Mutating an antibody Fv against a YgiT-type zinc finger domain

The starting Fv covered a hydrophobic loop near the target's N terminus, a short helix and the adjoining strands, with charged residues around the rim. The target was a YgiT-type zinc finger domain-containing protein from Eubacteriales. All structures and binding effects here were computed, and none was measured.

Target: MKIIKCLFCSKPTTLHNINVQKKIKGKVITLTGAPVYYCQPCNETFQAKETQEVFRYISDRGLDEKLILFNYDDMSKKLY

Starting Fv: VH: EVQLVESGGGLVQPGGSLRLSCAASGFTISSYVMSWVRQAPGKGLEWVSLILASTGRTYYADSVKGRFTISRDNSKNTLYLQMNSLRAEDTAVYYCARLDKEGVTLLLDVWGQGTLVTVSS VL: DIQMTQSPSSLSASVGDRVTITCQASQDIDKHLNWYQQKPGKAPKLLIYDATTLETGVPSRFSGSGSGTDFTFTISSLQPEDIATYYCQQLRNGQLTFGQGTKVEIK

Backbone model:
């Protein structure tokens, strides 16, 4: 298992699956259960690359035009 | 529309001080890690400083540590760089840039147009 | 601090040529490396992030590879609008570092 370190303080991060929001074309899109890495000393979260890829997929395919709520696991299955 | 606009550059003598401002629009400055990057005429990019979104913790390049202070005023949605004890080698175009907080790799996704600082007798 | 060594400092190539730029980090930075394009008089523009991922709207002739300490940026077929200076960039331990840049010109 690869340990993801904080880019600011180099301490280990912890993986969390949370609701992540992103504004796409003026609308707030929510992705449920998305992986993020949390750095407690910095109190910063970093989206996992997979979370970014899902948001990019939603935007590129225009899915945000019809829906504002997506589940990470459902969307990631479409990518992989 | 996401935009960054720098101001406050100008001519200053060695040993002098100058404060740069960076007005943000289209996003909330306190939600992002913000950075200053400079470029001396005809030279490459040099990172100067950054400020974390949540804690406001600051980081500086060794070349400016102790002389420059990054700060922000969230009520004005504005980032600042206070530059003291200026030297000729601080002459550069200073860019304000936003780091994308949505990724594991931090990247500078929005840049201003820059403001020129000239340190000369 | 992590040093970034970028090669070459400049190059001249013909339209249609394959262009390769390298960046070496003094420490393992995994895939946390970005590539920027800067045209004269303009702010830099992000092209590639996480070593290999193209930013939206970036032409497919641009590509990146590598991990750890050794990274490569490639333009598969150089175009006149690709005249620019290219920079690699990393951020670790709160220190953001650029390579020194590679100026690309058409001969």
């Amino acid at each position: 298992m690869k340990i993801i370190k904080c880019l600011f303080c180099s301490k280990p991060t912890t993986l969390h699956n949370i609701n992540v929001q992103k504004k796409i074309k003026g609308k707030v899109i929510t992705l449920t259960g998305a992986p993020v890495y949390y750095c407690q000393p910095c109190n910063e979260t970093f989206q996992a690359k997979e979370t970014q890829e899902v948001f990019r997929y939603i935007s590129d395919r225009g899915l945000d035009e019809k829906l504002i709520l997506f589940n990470y696991d459902d969307m990631s299955k479409k990518l992989y | 529309e996401v935009q960054l606009v720098e101001s406050g550059g100008g001519l200053v003598q060695p040993g002098g001080s100058l404060r740069l401002s960076c007005a943000a629009s289209g996003f909330t400055i306190s939600s992002y890690v913000m950075s200053w990057v400079r470029q001396a005429p005809g030279k490459g990019l040099e990172w100067v400083s950054l400020i974390l979104a949540s804690t406001g913790r600051t980081y500086y390049a060794d070349s400016v540590k102790g002389r420059f202070t990054i700060s922000r005023d969230n009520s004005k949605n504005t980032l600042y760089l206070q530059m003291n004890s200026l030297r000729a080698e601080d002459t550069a175009v200073y860019y304000c840039a936003r780091l994308d907080k949505e990724g594991v790799t931090l990247l500078l996704d929005v840049w201003g147009q820059g403001t020129l600082v000239t340190v000369s007798s | 601090d992590i040093q970034m060594t970028q090669s070459p400092s400049s190059l001249s190539a013909s339209v249609g040529d394959r262009v390769t730029i390298t960046c070496q980090a003094s420490q393992d930075i995994d895939k946390h490396l970005n590539w920027y394009q800067q045209k004269p008089g303009k702010a830099p523009k992000l092209l590639i992030y996480d070593a290999t991922t193209l930013e939206t709207g970036v032409p497919s002739r641009f590509s990146g590879s590598g991990s750890g300490t050794d990274f490569t940026f490639t333009i598969s077929s150089l175009q006149p609008e690709d005249i620019a200076t290219y920079y690699c960039q990393q951020l670790r331990n709160g220190q953001l570092t650029f390579g020194q840049g590679t100026k690309v010109e058409i001969k």

Numbering is sequential along each chain. HC and LC mark the antibody's heavy and light chains, and unprefixed residues are the target's. Each mutant was built on the incumbent, the best design up to that point.

1. HC A53->N + HC G103->F + LC Y49->H replaced an alanine whose backbone hydrogen-bonded to E44, a glycine near F46, Q47 and Q52, and a framework tyrosine grazing Q52 and R56. After these mutations the Fv was predicted to bind more loosely, and the starting design stayed. No reliable pose emerged, so crowding by the phenylalanine is only a guess.

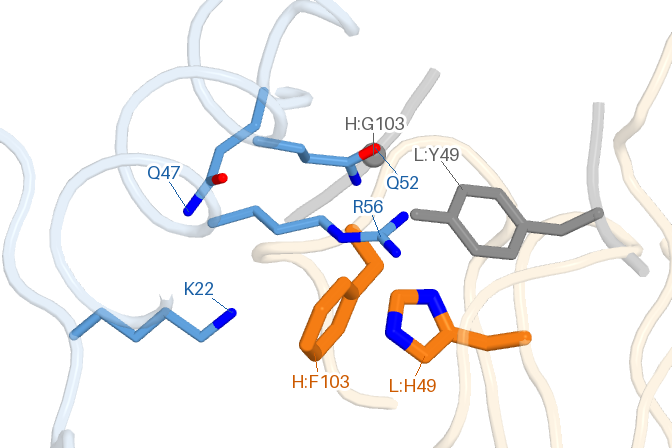
HC G103->F and LC Y49->H with K22, Q47, Q52 and R56, old side chains in gray, new ones in orange and target residues in blue. Only one of the repeated predictions is pictured each time, with dashes for its possible hydrogen bonds; the text goes by what most predictions agree on, which may be fewer bonds.

2. HC V104->T + HC L106->V changed CDR-H3, where the valine lay against Y37 and the leucine against L7, F8 and F46. Per the model, this probably enhanced recognition, and the mutant became the incumbent. HC T104 sat loosely by L7, Q47, K49 and Q52, HC V106 still met L7 and F8, and HC K101 gained packing on T45. Smaller or more polar side chains may have let the loop settle, although CDR-H2 lost its backbone hydrogen bonds to E44.

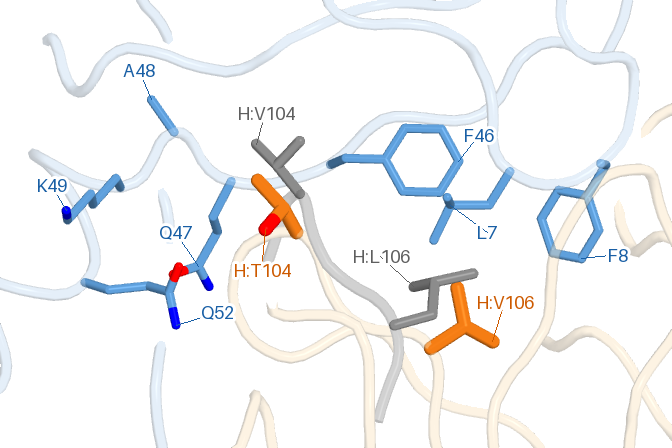
HC V104->T and HC L106->V with L7, F8, F46, Q47 and K49.

3. HC K101->L + HC T104->W + LC N93->W replaced a lysine that paired with E44 and rested on T45 and F46, the loosely held threonine, and an asparagine hydrogen-bonded to S10 and, backbone to backbone, to L7. The mutant was predicted to bind more loosely than the incumbent and was dropped. HC W104 spread over I4, K5, L7, Y37 and F46, HC L101 met F8 and F46, and LC W93 leaned on S10. This added packing apparently could not repay the lost E44 salt bridge, S10 hydrogen bond and LC D30 pairing with K2.

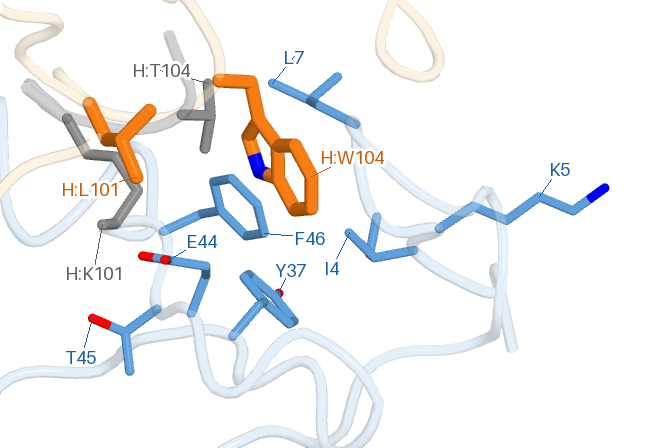
HC T104->W and HC K101->L with I4, L7, Y37, E44 and F46.

4. HC K101->R + LC D50->S + LC L91->E altered the partner of E44, an aspartate just reaching Q52, and a leucine covering L7 and F8. Of the two designs, the incumbent was by far the better predicted binder. The mutant could not be placed with confidence. Burying a carboxylate against L7 and F8 would be costly, but that mutation was not tested alone.

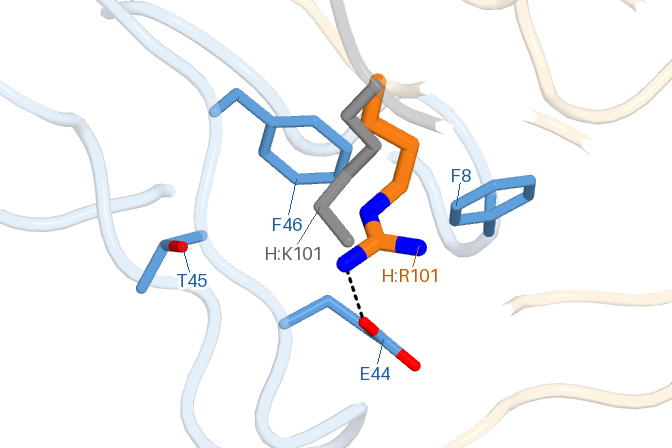
HC K101->R with F8, E44, T45 and F46.

5. HC A53->P + LC K31->T + LC E55->H changed an alanine now only brushing E44, a lysine close to K49, and a glutamate without a steady partner. Afterwards the Fv was expected to bind tighter, and all three mutations were carried forward. HC P53 packed on E44, LC T31 lay lightly by K49, and LC H55 made no lasting contact. HC T104 also settled onto K49. Relief of the repulsion between lysines is a plausible explanation, though the credit cannot be divided.

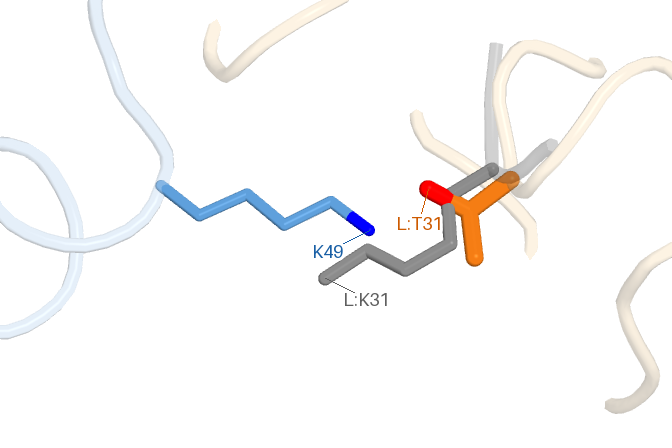
LC K31->T beside K49.

6. HC L50->K + HC S54->R + LC N93->K replaced a leucine on F8, a serine hydrogen-bonded to N43, and the asparagine engaging L7 and S10. The model indicated severely impaired recognition, and the incumbent stood. HC R54 formed a salt bridge with E44 and HC K50 bonded to the F8 backbone, but LC K93 lost the backbone bond to L7 and HC Y59 stopped packing on F8. A charge probably made a poor substitute for leucine beside the phenyl ring.

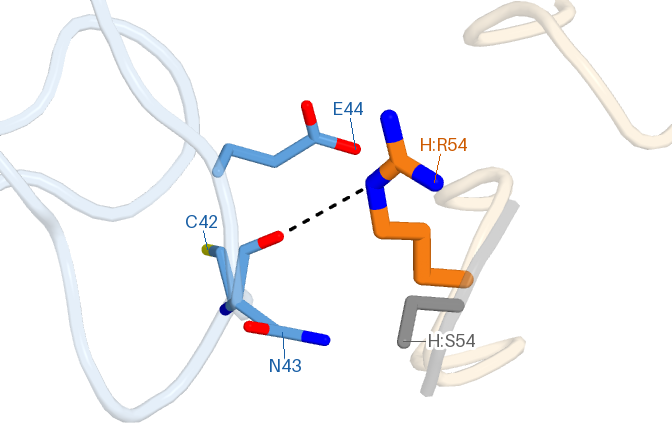
HC S54->R with C42, N43 and E44.

7. HC L52->R + LC T53->I changed a leucine spanning F8 and C42 and a threonine at the edge of R56. The mutant was computed to be a much looser binder and was discarded. The arginine kept those contacts, bonded to the C42 backbone and paired with E44, while the isoleucine still only skimmed R56. However, HC V33 and HC L50 came off F8, suggesting that the long, charged side chain disturbed the pocket around that ring.

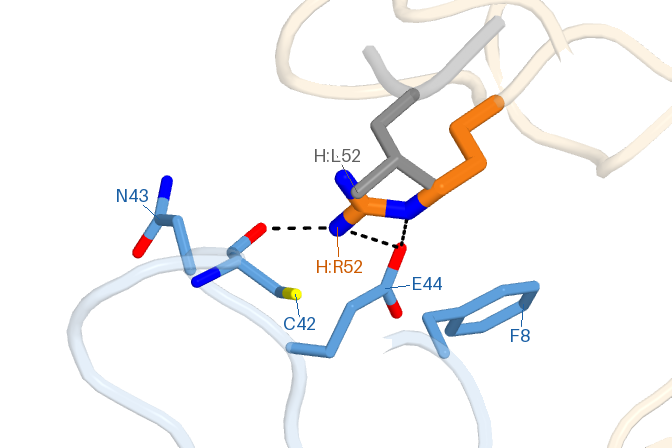
HC L52->R with F8, C42, N43 and E44.

8. HC L50->F + HC R57->Y + HC T105->L altered residues lying on F8, on P41 and marginally against L7, respectively. The prediction favored the incumbent over this mutant. HC F50 still met F8, but HC Y57 hardly reached P41 and HC L105 gained nothing at L7. Packing on T45 and K49 also lapsed, so the added hydrophobic bulk seems to have brought no better fit.

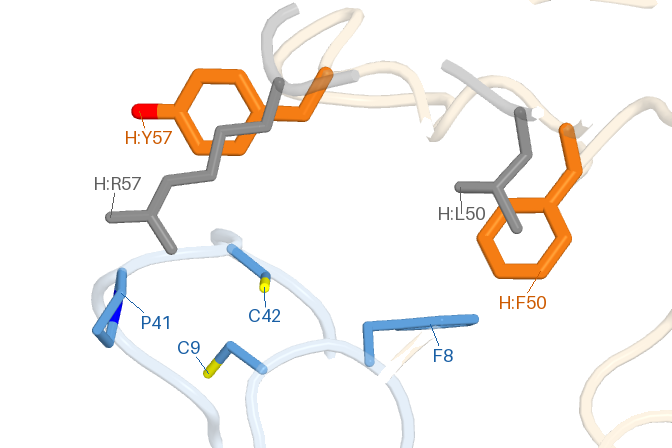
HC R57->Y and HC L50->F with F8, C9, P41 and C42.

9. HC T55->R + LC D30->G removed a threonine resting on C42 and an aspartate salt-bridged to K2 and K49. With these mutations the Fv was predicted to bind more loosely, so neither was kept. HC R55 bonded to the backbone of Q40 and P41 and lay against N43, while the glycine had no steady contact. Losing the acid between the target's lysines may have outweighed the new bonds.

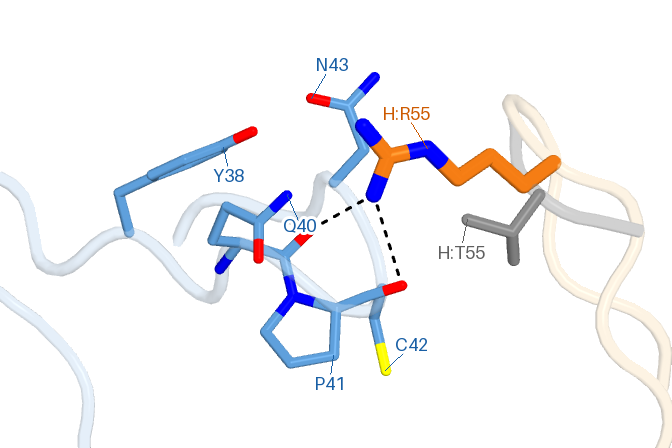
HC T55->R with Q40, P41, C42 and N43.

10. HC S54->A + HC T55->Q + LC L91->M changed the serine at N43, the threonine at C42 and the leucine over L7 and F8. Per the model, recognition probably suffered greatly, and the mutant was dropped. The alanine could not replace the hydroxyl's bond, the glutamine found no stable partner, and the methionine held F8 but not L7. With HC K101 also leaving T45, the interface appears to have loosened in several places at once.

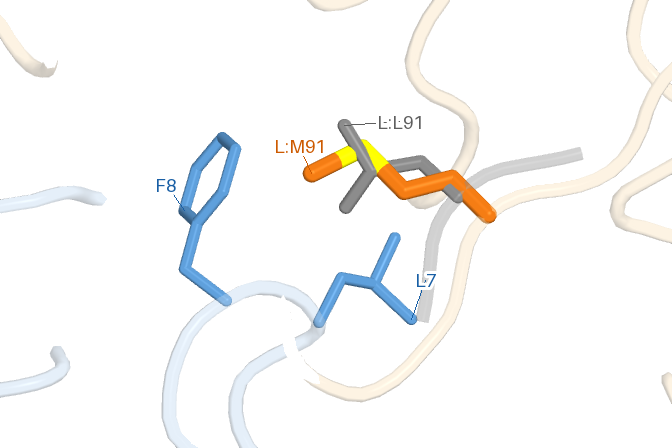
LC L91->M with L7 and F8.

11. HC P53->A + LC H32->S reverted the proline on E44 and shortened a histidine on L7. The mutant was predicted to bind about as tightly as the incumbent, which stayed. Both original contacts faded, but HC V106 and LC R92 now packed on L7 and may have compensated. Neither the proline nor the histidine looked indispensable.

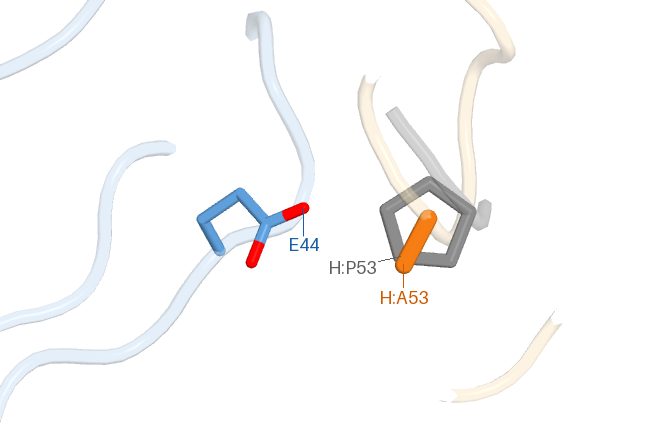
HC P53->A beside E44.

12. HC R57->Y + LC N93->L replaced the arginine on P41 and the asparagine bonded to L7 and S10. Of the pair, the incumbent remained the better predicted binder. The tyrosine again made only glancing contact with P41. The leucine kept the backbone bond to L7 but merely packed on S10, so the missing hydrogen bond and weaker hold on P41 could both have contributed.

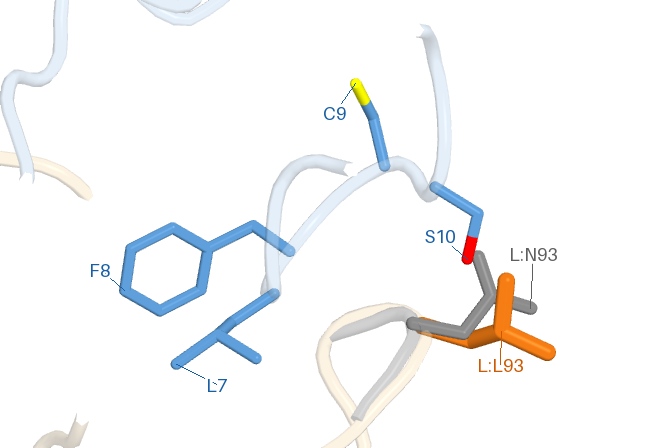
LC N93->L with L7, F8, C9 and S10.

13. HC L108->P + LC T53->Y changed a leucine with no steady target contact and the threonine skimming R56. After this the Fv was predicted to bind tighter, and the mutant took over as incumbent. LC Y53 packed on Q52 and R56 and hydrogen-bonded to Q52, while LC Y49 gained a bond to K22 and HC K101 another to T45. The tyrosine probably supplied the reach to engage this helix. HC P108 still had no lasting contact, but may have helped by shaping CDR-H3.

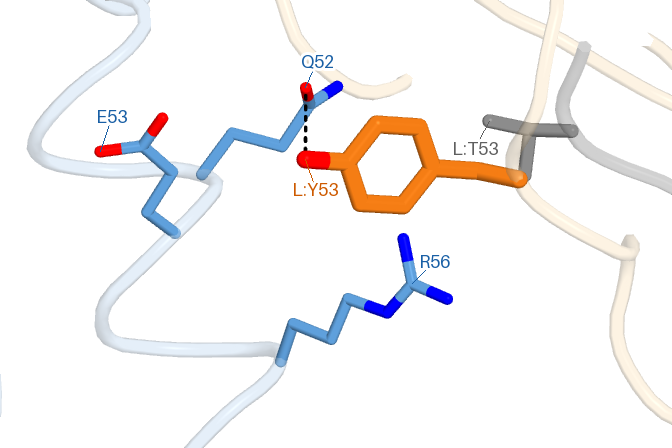
LC T53->Y with Q52, E53 and R56.

14. HC T104->R + HC T105->S + LC D50->Q altered the threonine on K49, its neighbor near L7, and an aspartate now packed against and hydrogen-bonded to Q52. In the model, recognition was heavily impaired, and the incumbent was retained. LC Q50 kept the hydrogen bond, but HC R104 made only faint contacts and HC S105 no steady ones. LC D30 also lost K49. Adding a positive charge and removing a negative one near that lysine was probably unfavorable.

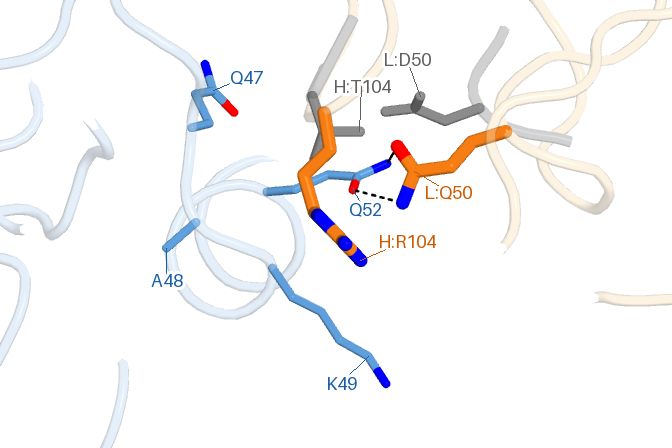
HC T104->R and LC D50->Q with Q47, A48, K49 and Q52.

15. HC S54->A + LC Y53->T removed the hydroxyl bonded to N43 and the tyrosine on Q52 and R56. The mutant was computed to be a looser binder than the incumbent and was set aside. The alanine still packed on N43, but the threonine fell short of Q52, and the bonds from LC D50 to Q52 and LC Y49 to K22 disappeared. This fitted a role for the tyrosine in anchoring that edge, although the serine was lost too.

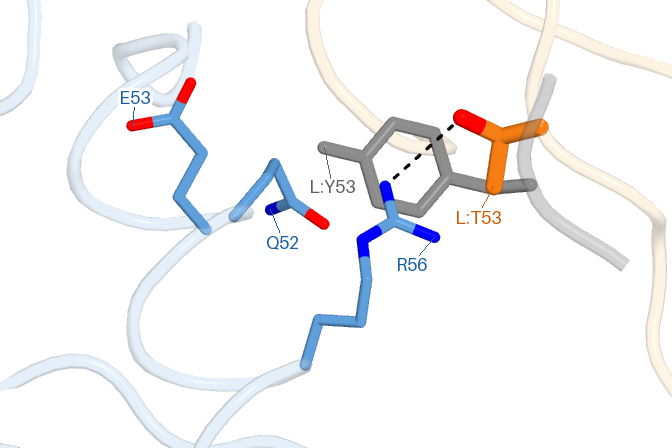
LC Y53->T with Q52, E53 and R56.

16. HC Y59->R + LC D30->E + LC D50->E changed a tyrosine that packed on F8 and bonded to its backbone, along with the aspartates serving K2, K49 and Q52. The incumbent was by a wide margin the better predicted binder. The arginine preserved the backbone bond but not the packing, LC E30 lost its salt bridges, and LC E50 only grazed K49. Side-chain length seems to have mattered to these contacts as well as charge.

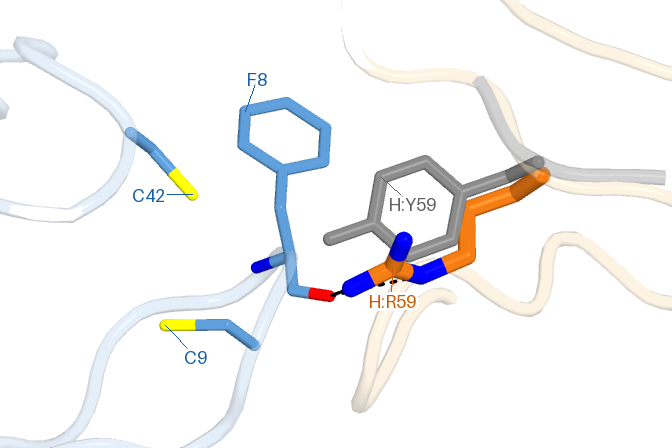
HC Y59->R with F8, C9 and C42.

17. HC G103->H + LC G94->Y replaced a glycine close to Q47 and Q52 and another whose backbone bonded to those of L7 and F8. After these mutations the Fv was expected to bind far more loosely, and neither was kept. The histidine packed on F46 and Q47 and the tyrosine on F8, C9 and C42. Yet those backbone bonds vanished and HC L50 and HC Y59 lost their packing on F8, suggesting that the new bulk pushed the target out of its seat.

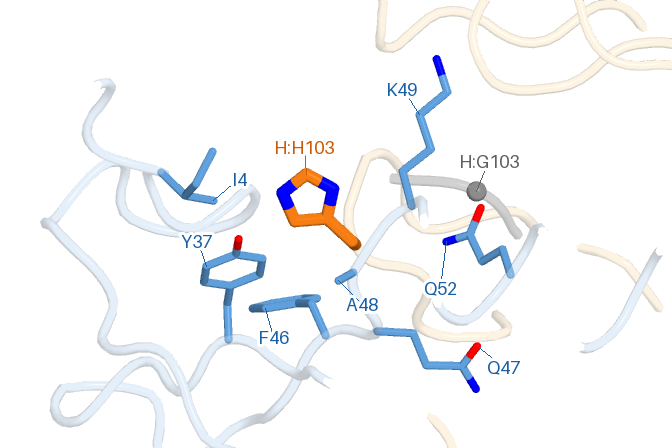
HC G103->H with F46, Q47 and Q52, the old binder laid onto the new pose.

The best design was mutant 13, which had a confidently modelled interface and was predicted to bind far better than the start. It carried HC A53->P + HC V104->T + HC L106->V + HC L108->P + LC K31->T + LC T53->Y + LC E55->H.

Final Fv: VH: EVQLVESGGGLVQPGGSLRLSCAASGFTISSYVMSWVRQAPGKGLEWVSLILPSTGRTYYADSVKGRFTISRDNSKNTLYLQMNSLRAEDTAVYYCARLDKEGTTVLPDVWGQGTLVTVSS VL: DIQMTQSPSSLSASVGDRVTITCQASQDIDTHLNWYQQKPGKAPKLLIYDATYLHTGVPSRFSGSGSGTDFTFTISSLQPEDIATYYCQQLRNGQLTFGQGTKVEIK

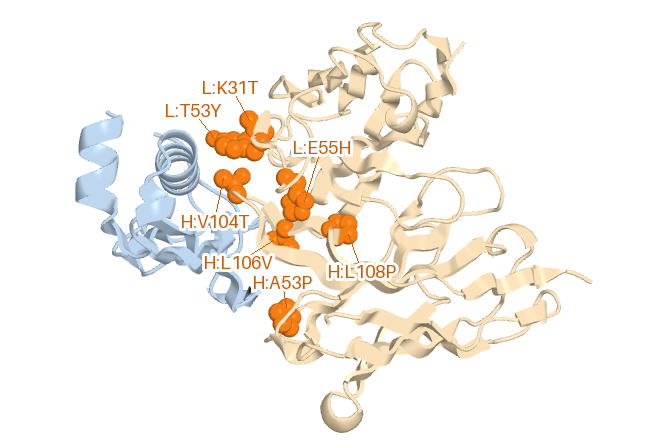
The final complex, target in pale blue and binder in pale orange, with side chains that differ from the start as orange spheres.

The predictions favored a snug, uncharged cradle for L7 and F8, built from HC V33, HC L50, HC L52, HC Y59, HC V106 and LC L91. Beside it, they favored the backbone bonds of LC N93 and LC G94, with the asparagine also engaging S10. Along P41 to T45, the preferred partners were arginine at HC 57, small hydroxyl-bearing residues at HC 54 and HC 55, and lysine at HC 101 for E44. On the basic rim, they were aspartate at LC 30 for K2 and K49, threonines at LC 31 and HC 104, and aspartate at LC 50 with tyrosine at LC 53 for Q52 and R56.

The model disfavored mutants that put charge into the cradle, placed positive residues near K49, lengthened the aspartates or added bulk at HC G103 and LC G94. Since mutations always came in groups, these preferences remain inferences, but new contacts generally did not help when they disturbed the hold on F8.